The target was the NTP pyrophosphohydrolase MazG putative catalytic core domain-containing protein from Chloroflexota.

Target sequence: MELEKMINDTQELSQRFHEVVGPWDRSLLVTHLAAVVGRLADDVMIIEGKLAMPRENAHLARNIADAMIQLVRLGQDYQLDLERAVSDFLEEARQSLENEGLVTTMRNTLHQNQMGEKDHGNK

Starting minibinder sequence: GLEGMTDEEKREYAEEKLEELKELLDELKRQAEEQGSPQIMIVYNAHQERGDLKQRVLNKPNPKNLDIAIITIMNIIAVVKVAIAIAKKLGQ

In silico complex, binder last:
């Protein structure tokens, strides 16, 4: 599913929810999102064996999808261009990784090592 | 801190925190019912589900990672307190 389609489908679904449950207070929506994020954190801890529950109690994909939908709803409520925001963030992140590689290389020019793997950084 | 506590002390503290959470969830539910608010009820149900998971963890005979359970219960408490404050403002 492409991001634009997900945003549009979420807008349609949000309209249906609005008709059933009424308009959301935006701050209350954030406390709901906190519950969804808390549940997906629990799912990760269950999968990793850090919380004493059987793995079948984890619903990671479902809870990630729920969190994504709630974030899209919040952004639409503020009339944000989420597609552009995601694109800008990914470009910033990519540039940051390239600059960090360059900084690491420059830091190691004094015979430390380019001998190893740039990506692992002689850490 | 938790580092100075035995497992029995940690279990007892976790149960105390779960009781605190239960009282806060009852208050949030009360706000949802008093205001007839489906959105507050949805928030209540979501956090009730989080609390139920933690109760099930503590109901195990030998729960592991009690530190993680305690910390996550305290996180739910903090968020539910915020939700209650918002719900009360909406009811004014």
């Amino acid at each position: 599913m492409e991001l634009e389609k997900m945003i549009n489908d979420t807008q349609e679904l949000s309209q249906r929810f609005h008709e059933v449950v009424g308009p959301w207070d935006r701050s209350l929506l954030v406390t709901h999102l906190a519950a969804v994020v808390g549940r997906l954190a629990d799912d990760v801890m269950i999968i990793e064996g850090k919380l004493a529950m059987p793995r079948e109690n984890a619903h990671l994909a479902r809870n990630i999808a729920d969190a994504m939908i709630q974030l899209v709803r919040l952004g639409q409520d503020y009339q944000l261009d989420l597609e552009r925001a995601v694109s800008d963030f990914l470009e910033e992140a990519r540039q940051s990784l390239e600059n960090e590689g360059l900084v690491t290389t420059m830091r190691n020019t004094l015979h430390q090592n380019q001998m190893g793997e740039k990506d692992h950084g002689n850490k | 801190g938790l580092e100075g506590m035995t497992d029995e002390e940690k279990r007892e503290y976790a149960e105390e925190k779960l009781e605190e959470l239960k009282e806060l969830l009852d208050e949030l539910k009360r706000q949802a019912e008093e205001q007839g608010s489906p959105q507050i009820m949805i928030v209540y149900n979501a956090h009730q589900e989080r609390g139920d998971l933690k109760q099930r963890v503590l109901n195990k005979p030998n729960p592991k990672n009690l530190d993680i359970a305690i910390i996550t219960i305290m996180n739910i408490i903090a968020v539910v307190k915020v939700a209650i404050a918002i719900a009360k403002k909406l009811g004014q």

All structures and binding effects described here were computed, and none should be taken as an experimental measurement.

## Variant 1: V79M and A83Q

Both mutations enlarged side chains on binder helix 3, where Val79 lay against target Thr31 and Ala34, and Ala83 against Thr31. Their predicted effect on binding, judged against the starting design, was a reduction. The variant could not be placed reliably on the target. Crowding near Thr31 was a possible cause, but neither mutation was tested alone.

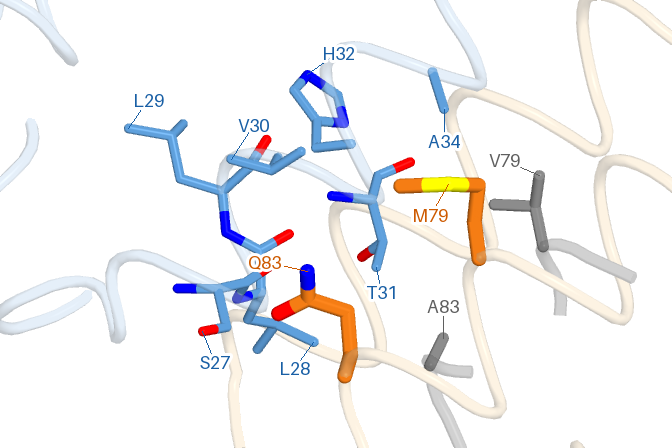
V79M and A83Q laid onto the earlier pose near target Thr31 and Ala34, with old side chains gray, new ones orange and target residues blue. Dashes in these pictures mark polar contacts in a single prediction; the discussion ignores those that don't recur across predictions.

## Variant 2: R50L and V79L

R50L replaced a helix 2 arginine that touched target Ala35 and Gly38, while V79L lengthened the valine beside target Thr31 and Ala34. When introduced into the binder, the pair was predicted to impair binding. No dependable pose emerged, so lost charge and added bulk remained only possible explanations.

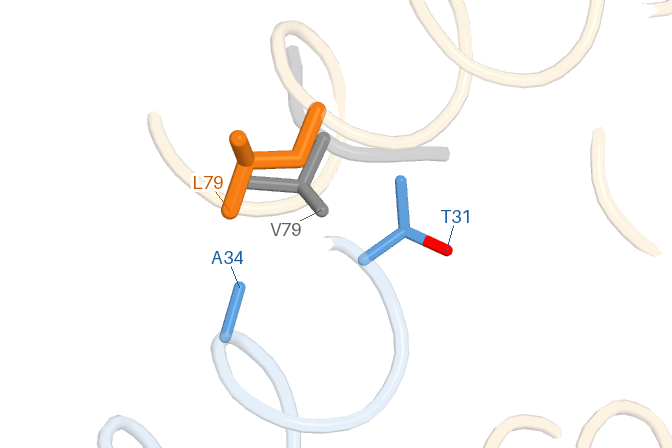
V79L laid onto the earlier pose beside target Thr31 and Ala34.

## Variant 3: H47R and A83D

These mutations put charges in place of binder His47, which hydrogen-bonded to the target's Thr31 backbone and touched Ala35, and binder Ala83, which also met Thr31. The computed verdict was reduced binding. The new contacts were uncertain, although charged groups may have been poorly suited to this uncharged patch.

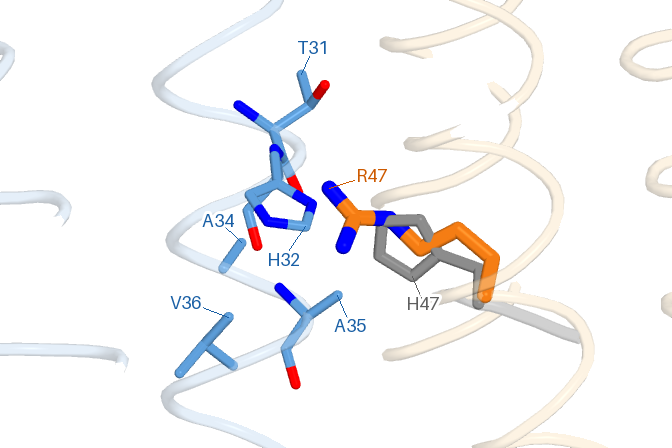
H47R laid onto the earlier pose near target Thr31, His32 and Ala35.

## Variant 4: R50H and L90W

R50H shortened the side chain over target Ala35 and Gly38, and L90W enlarged a helix 3 leucine resting on target Asp25. According to the prediction, they made the binder worse at holding the target, leaving the starting design as the current lead. Without a trustworthy pose, contacts could not explain the loss.

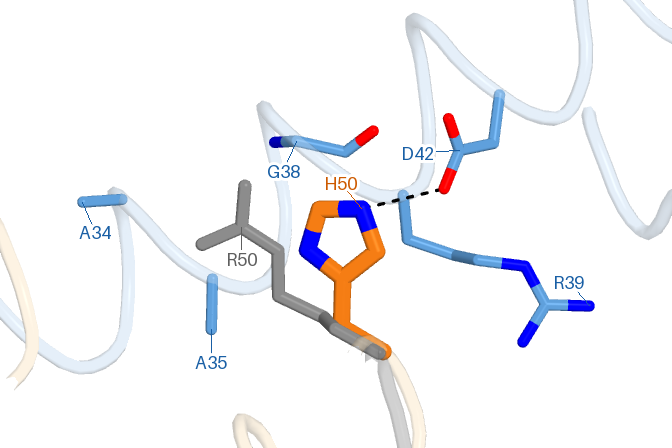
R50H near target Ala35, Gly38, Arg39 and Asp42.

## Variant 5: K54M and I86V

K54M removed a helix 2 lysine that formed a salt bridge with target Asp42. I86V trimmed a helix 3 residue lying against target Ser27 and Leu28. Against the current lead, the predicted effect on binding was an improvement, and both mutations were carried forward.

Binder Val86 kept those contacts, while Met54 only grazed target Leu51. Binder Ile40 and Leu90 gained contact with target Leu28, Arg50 shifted from target Ala35 to Arg39, and Val57 lost target Leu51. Closer packing around Leu28 may have outweighed the lost salt bridge, since exposed charge pairs often contribute little in water.

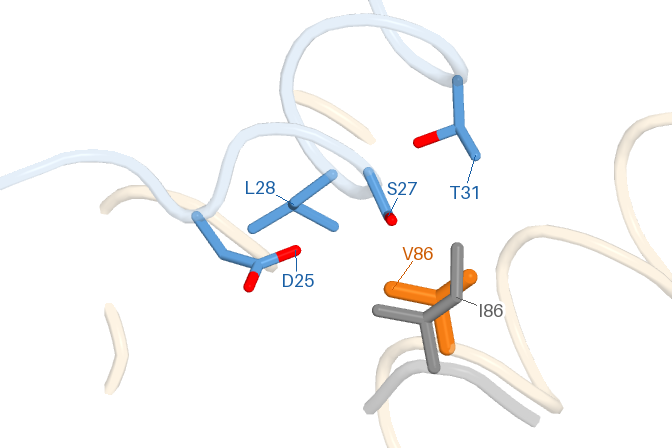
I86V beside target Ser27, Leu28 and Thr31.

## Variant 6: H47F and T72I

H47F replaced the histidine bonded to the target's Thr31 backbone, and T72I replaced a helix 3 threonine that hardly reached target Asp42 and Met45. In this binder, the pair had no appreciable effect on predicted binding and was not kept.

Binder Phe47 still touched target Ala35 but could not make the hydrogen bond. Binder Ile72 and Ile42 gained target Leu51 and His32, respectively, while helix 3 lost contacts with target Met45, Ala34 and Thr31. The gains and losses probably offset each other.

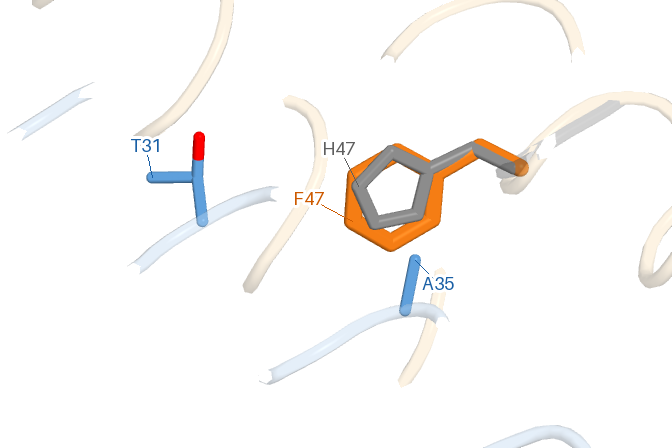
H47F beside target Thr31 and Ala35.

## Variant 7: H47Y and L53V

H47Y altered the same histidine at target Thr31 and Ala35, and L53V shortened a helix 2 leucine nestled among target Asp42, Ile46 and Met53. The predicted verdict was reduced binding.

Binder Tyr47 preserved the histidine's interactions, whereas Val53 scarcely reached its neighbors, suggesting an underfilled space. New contacts elsewhere with target His32, Leu51 and Ala52 came with losses at Met45 and Ala34, so the shorter side chain was not the only possible cause.

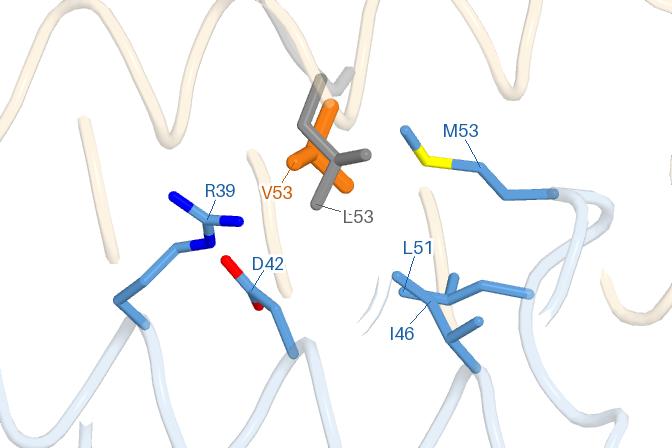
L53V among target Asp42, Ile46, Leu51 and Met53.

## Variant 8: I42M and V79N

I42M changed a helix 2 residue lying on target Trp24, and V79N put a polar amide where valine touched target Ala34. According to the prediction, they made the binder better at holding the target, and this variant became the current lead.

Binder Met42 stayed on the tryptophan, while Asn79 only brushed the alanine. Flexible methionine may have fitted the aromatic ring better, but the contacts did not clearly explain the gain or show which mutation supplied it.

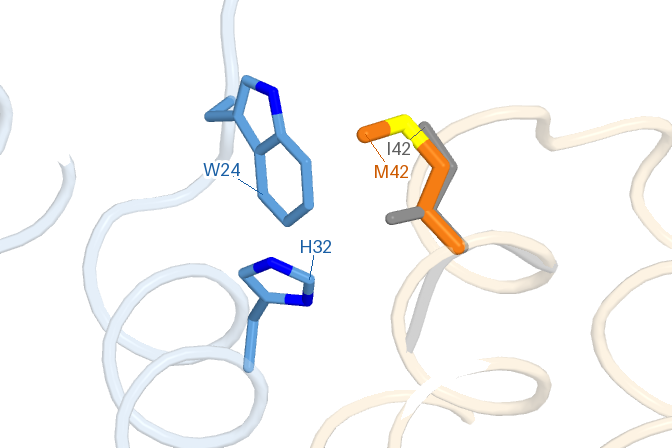
I42M near target Trp24 and His32.

## Variant 9: V43S and R56I

Both mutations fell on helix 2. Binder Val43 sat among target Trp24, Leu28, Thr31 and His32, while Arg56 lay along target Met53 and hydrogen-bonded to Asn57. The modelled effect on binding, relative to the current lead, was a large reduction.

The variant had no reliable pose. Serine probably filled the valine's largely nonpolar niche poorly, and isoleucine had no side-chain donor to replace the arginine's hydrogen bond.

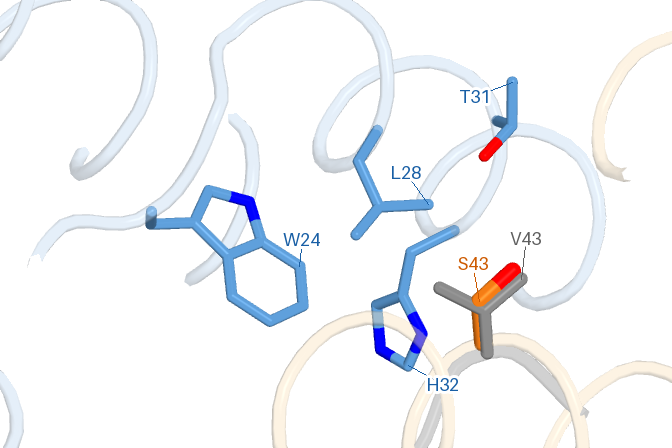
V43S among target Trp24, Leu28, Thr31 and His32.

## Variant 10: M42A and A46V

M42A cut back the methionine on target Trp24, and A46V enlarged a helix 2 alanine just within reach of target His32 and Ala35. Introduced together, they were predicted to impair binding severely.

Binder Ala42 still touched the tryptophan and Val46 met target Ala35 and Val36, but binder His47 lost its hydrogen bond to target Thr31. Alanine likely covered less of the ring, and valine may have wedged the helices apart.

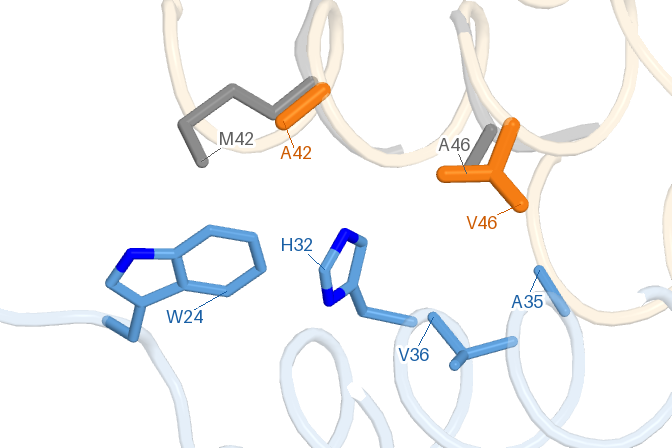
A46V and M42A near target Trp24, His32, Ala35 and Val36.

## Variant 11: P38G and R56L

P38G replaced a helix 2 proline resting on target Val21, and R56L replaced the arginine at target Met53 and Asn57. The computed verdict was greatly reduced binding.

Binder Leu56 kept the methionine contact without the hydrogen bond, and Gly38 hardly met the valine. Binder Gln39 traded its bonds to the target's Val21 and Gly22 backbone for one to Asp25, and binder Met42 left target Trp24. Disruption at either end of this stretch of helix could have accounted for the drop.

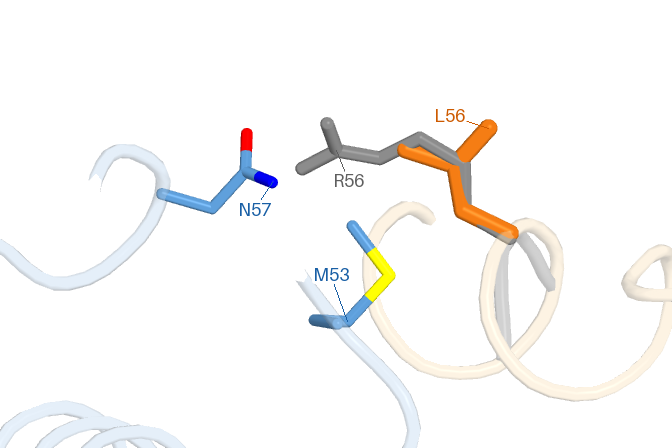
R56L beside target Met53 and Asn57.

## Variant 12: Y44R and L90Q

Y44R changed a helix 2 tyrosine with no consistent target contact, and L90Q replaced the leucine against target Asp25 and Leu28. The prediction was that the binder became worse at holding the target.

Binder Arg44 found no lasting partner, and Gln90 only skimmed the leucine's former neighbors. Lost nonpolar packing was the simplest explanation, though an indirect effect of Y44R could not be excluded.

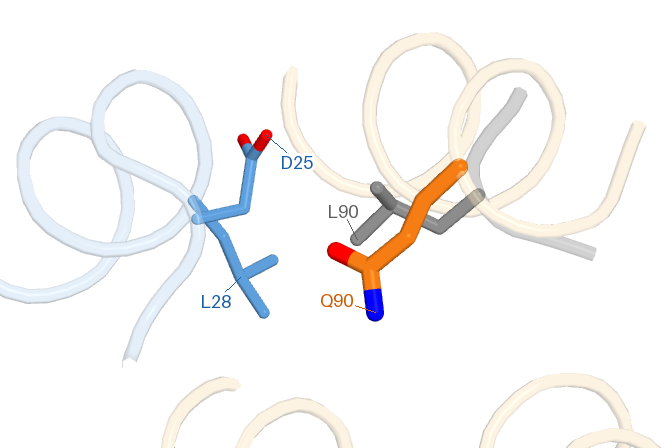
L90Q near target Asp25 and Leu28.

## Variant 13: L53F and R56V

L53F put a ring where leucine touched target Asp42, Ile46 and Met53, while R56V shortened the arginine spanning target Met53 and Asn57. Judged against the current lead, their predicted effect was a large loss of binding.

Both new side chains retained only target Met53. Phenylalanine apparently did not fit the leucine's space, and valine could not supply the hydrogen bond, which every replacement of binder Arg56 so far had removed.

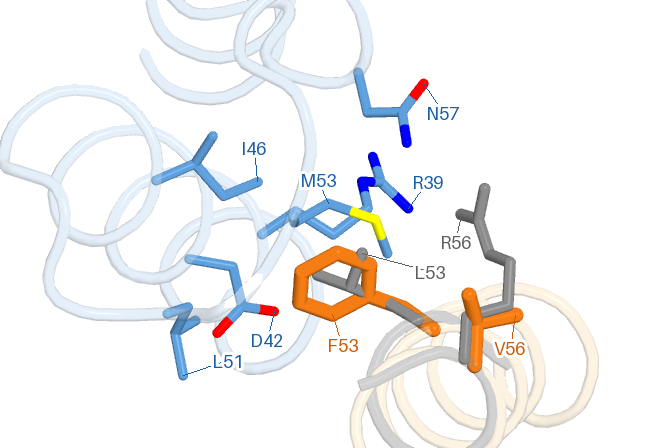
L53F and R56V near target Asp42, Ile46, Met53 and Asn57.

## Variant 14: A46L and I68M

A46L enlarged the alanine near target His32 and Ala35, and I68M replaced a helix 3 isoleucine touching target Met45, Lys50 and Leu51. In the current lead, these mutations were predicted to impair binding.

Binder Leu46 made fuller contact with both neighbors and Met54 gained target Leu51, but Met68 kept only target Met45. Binder His47 lost its hydrogen bond, as it had alongside A46V, suggesting that bulk at position 46 disturbed how the helix sat.

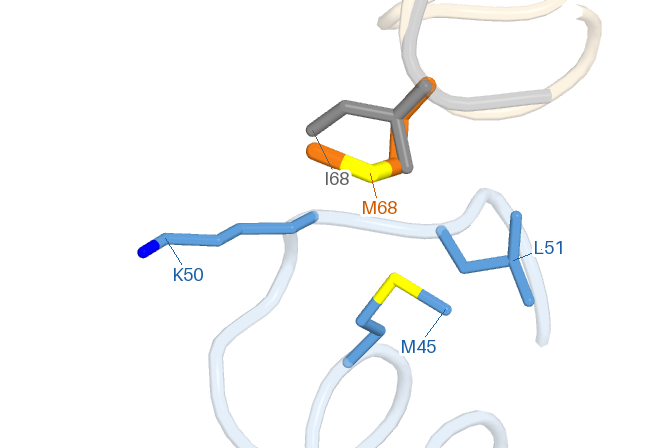
I68M beside target Met45, Lys50 and Leu51.

## Variant 15: R50W and N65Y

R50W replaced an arginine that now lay across target Gly38 and Arg39 and formed a salt bridge with Asp42. N65Y replaced a loop asparagine that touched target Lys50 and hydrogen-bonded to its backbone. The modelled verdict was sharply reduced binding.

No convincing pose was found. Exchanging two polar interactions for bulky rings may have cost both chemical and shape complementarity.

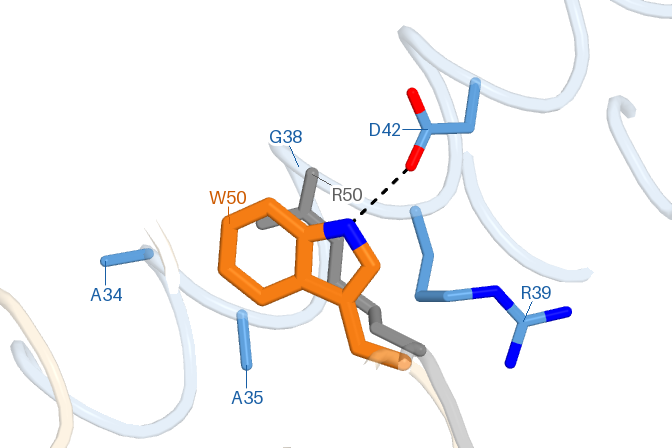
R50W near target Gly38, Arg39 and Asp42.

## Variant 16: K60A and A69L

K60A shortened a loop lysine that grazed target Ala52, Met53 and Pro54, and A69L enlarged a helix 3 alanine at the edge of target Leu51. According to the prediction, the binder became better at holding the target, and both mutations joined the current lead.

Neither new residue made more than a glancing contact. However, binder Val57 gained target Leu51 and Ala52, and binder Met54 settled against target Asp42. The benefit was probably indirect, with neighboring residues fitting more closely.

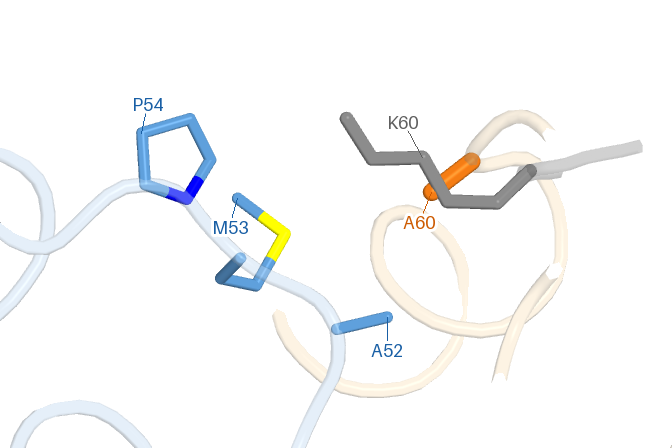
K60A near target Ala52, Met53 and Pro54.

## Variant 17: I68E and L69M

I68E placed a charge where isoleucine met target Met45 and Lys50, and L69M replaced the leucine brushing target Leu51. The expected effect on binding, compared with the current lead, was a reduction.

Binder Glu68 hardly engaged either neighbor, despite the lysine's opposite charge, and Met69 remained peripheral. Binder Thr72 gained target Met45, but Met54 lost target Asp42 and Val57 lost target Ala52. Position 68 seemed to need nonpolar shape more than charge.

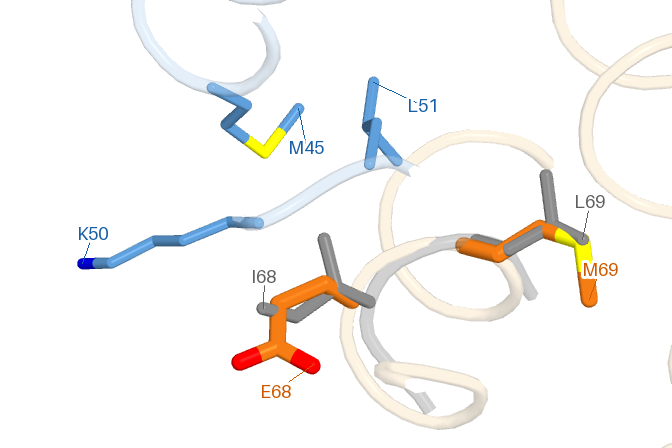
I68E and L69M near target Met45, Lys50 and Leu51.

## Variant 18: Q39T and L69E

Q39T shortened a helix 2 glutamine that touched target Trp24 and hydrogen-bonded to the backbone of Val21 and Gly22. L69E added a charge at the fringe of target Leu51. Introduced together, they left predicted binding about the same and were not kept.

Binder Thr39 retained the tryptophan contact without the hydrogen bonds, and Glu69 stayed peripheral. Binder Met54 and Val57 again lost target Asp42 and Ala52, respectively. The contacts did not explain why these losses cost so little.

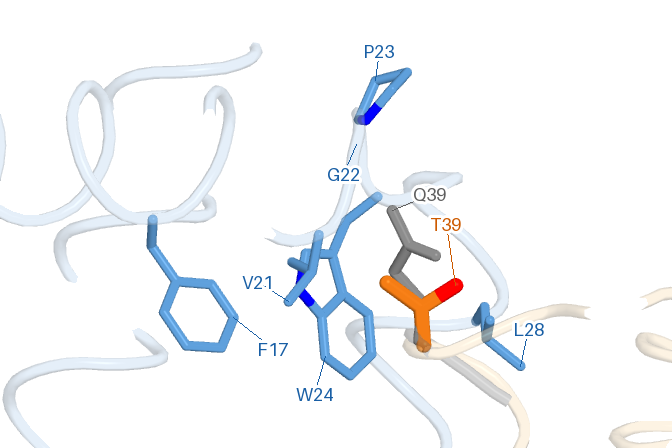
Q39T near target Val21, Gly22 and Trp24.

## The final design

The best design was variant 16, which carried I42M, K54M, K60A, A69L, V79N and I86V. Its interface was modelled with confidence, and its predicted binding was far better than that of the starting design.

Final sequence: GLEGMTDEEKREYAEEKLEELKELLDELKRQAEEQGSPQIMMVYNAHQERGDLMQRVLNAPNPKNLDILIITIMNIIANVKVAIAVAKKLGQ

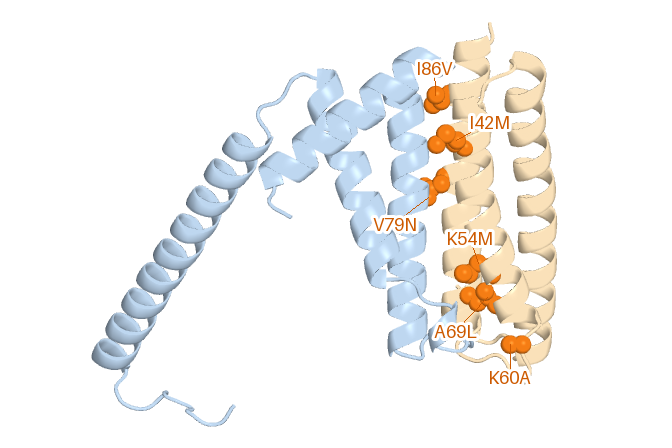
The final complex, with the target pale blue, the binder pale orange and side chains that differ from the start as orange spheres.

Because mutations came in pairs, preferences at single positions remained inferences. The predictions favored an interface carried mainly by binder helix 2, with fitted nonpolar side chains: Pro38 on target Val21, Met42 on target Phe17 and Trp24, Val43 against target Trp24 and Leu28, Leu53 by target Ile46, and Val57 along target Leu51 to Met53. Helix 3 added Ile68 at target Met45, and Val86 and Leu90 at target Leu28.

Among polar binder residues, the predictions most consistently favored Arg50, paired with target Asp42, and Arg56, bonded to target Asn57. Binder Asn65 kept its bond to target Lys50, and Glu49 formed an untested salt bridge with target Arg39. The hydrogen bonds of binder Gln39 and His47 appeared more negotiable, and the best design accommodated methionine at 54, alanine at 60, leucine at 69 and asparagine at 79.

The predictions argued against replacing either binder arginine, enlarging Ala46, resizing Leu53, placing larger nonpolar residues at 79, or making positions 43, 68, 83 and 90 polar. Overall, they favored close nonpolar fit supported by well-placed arginines over added bulk.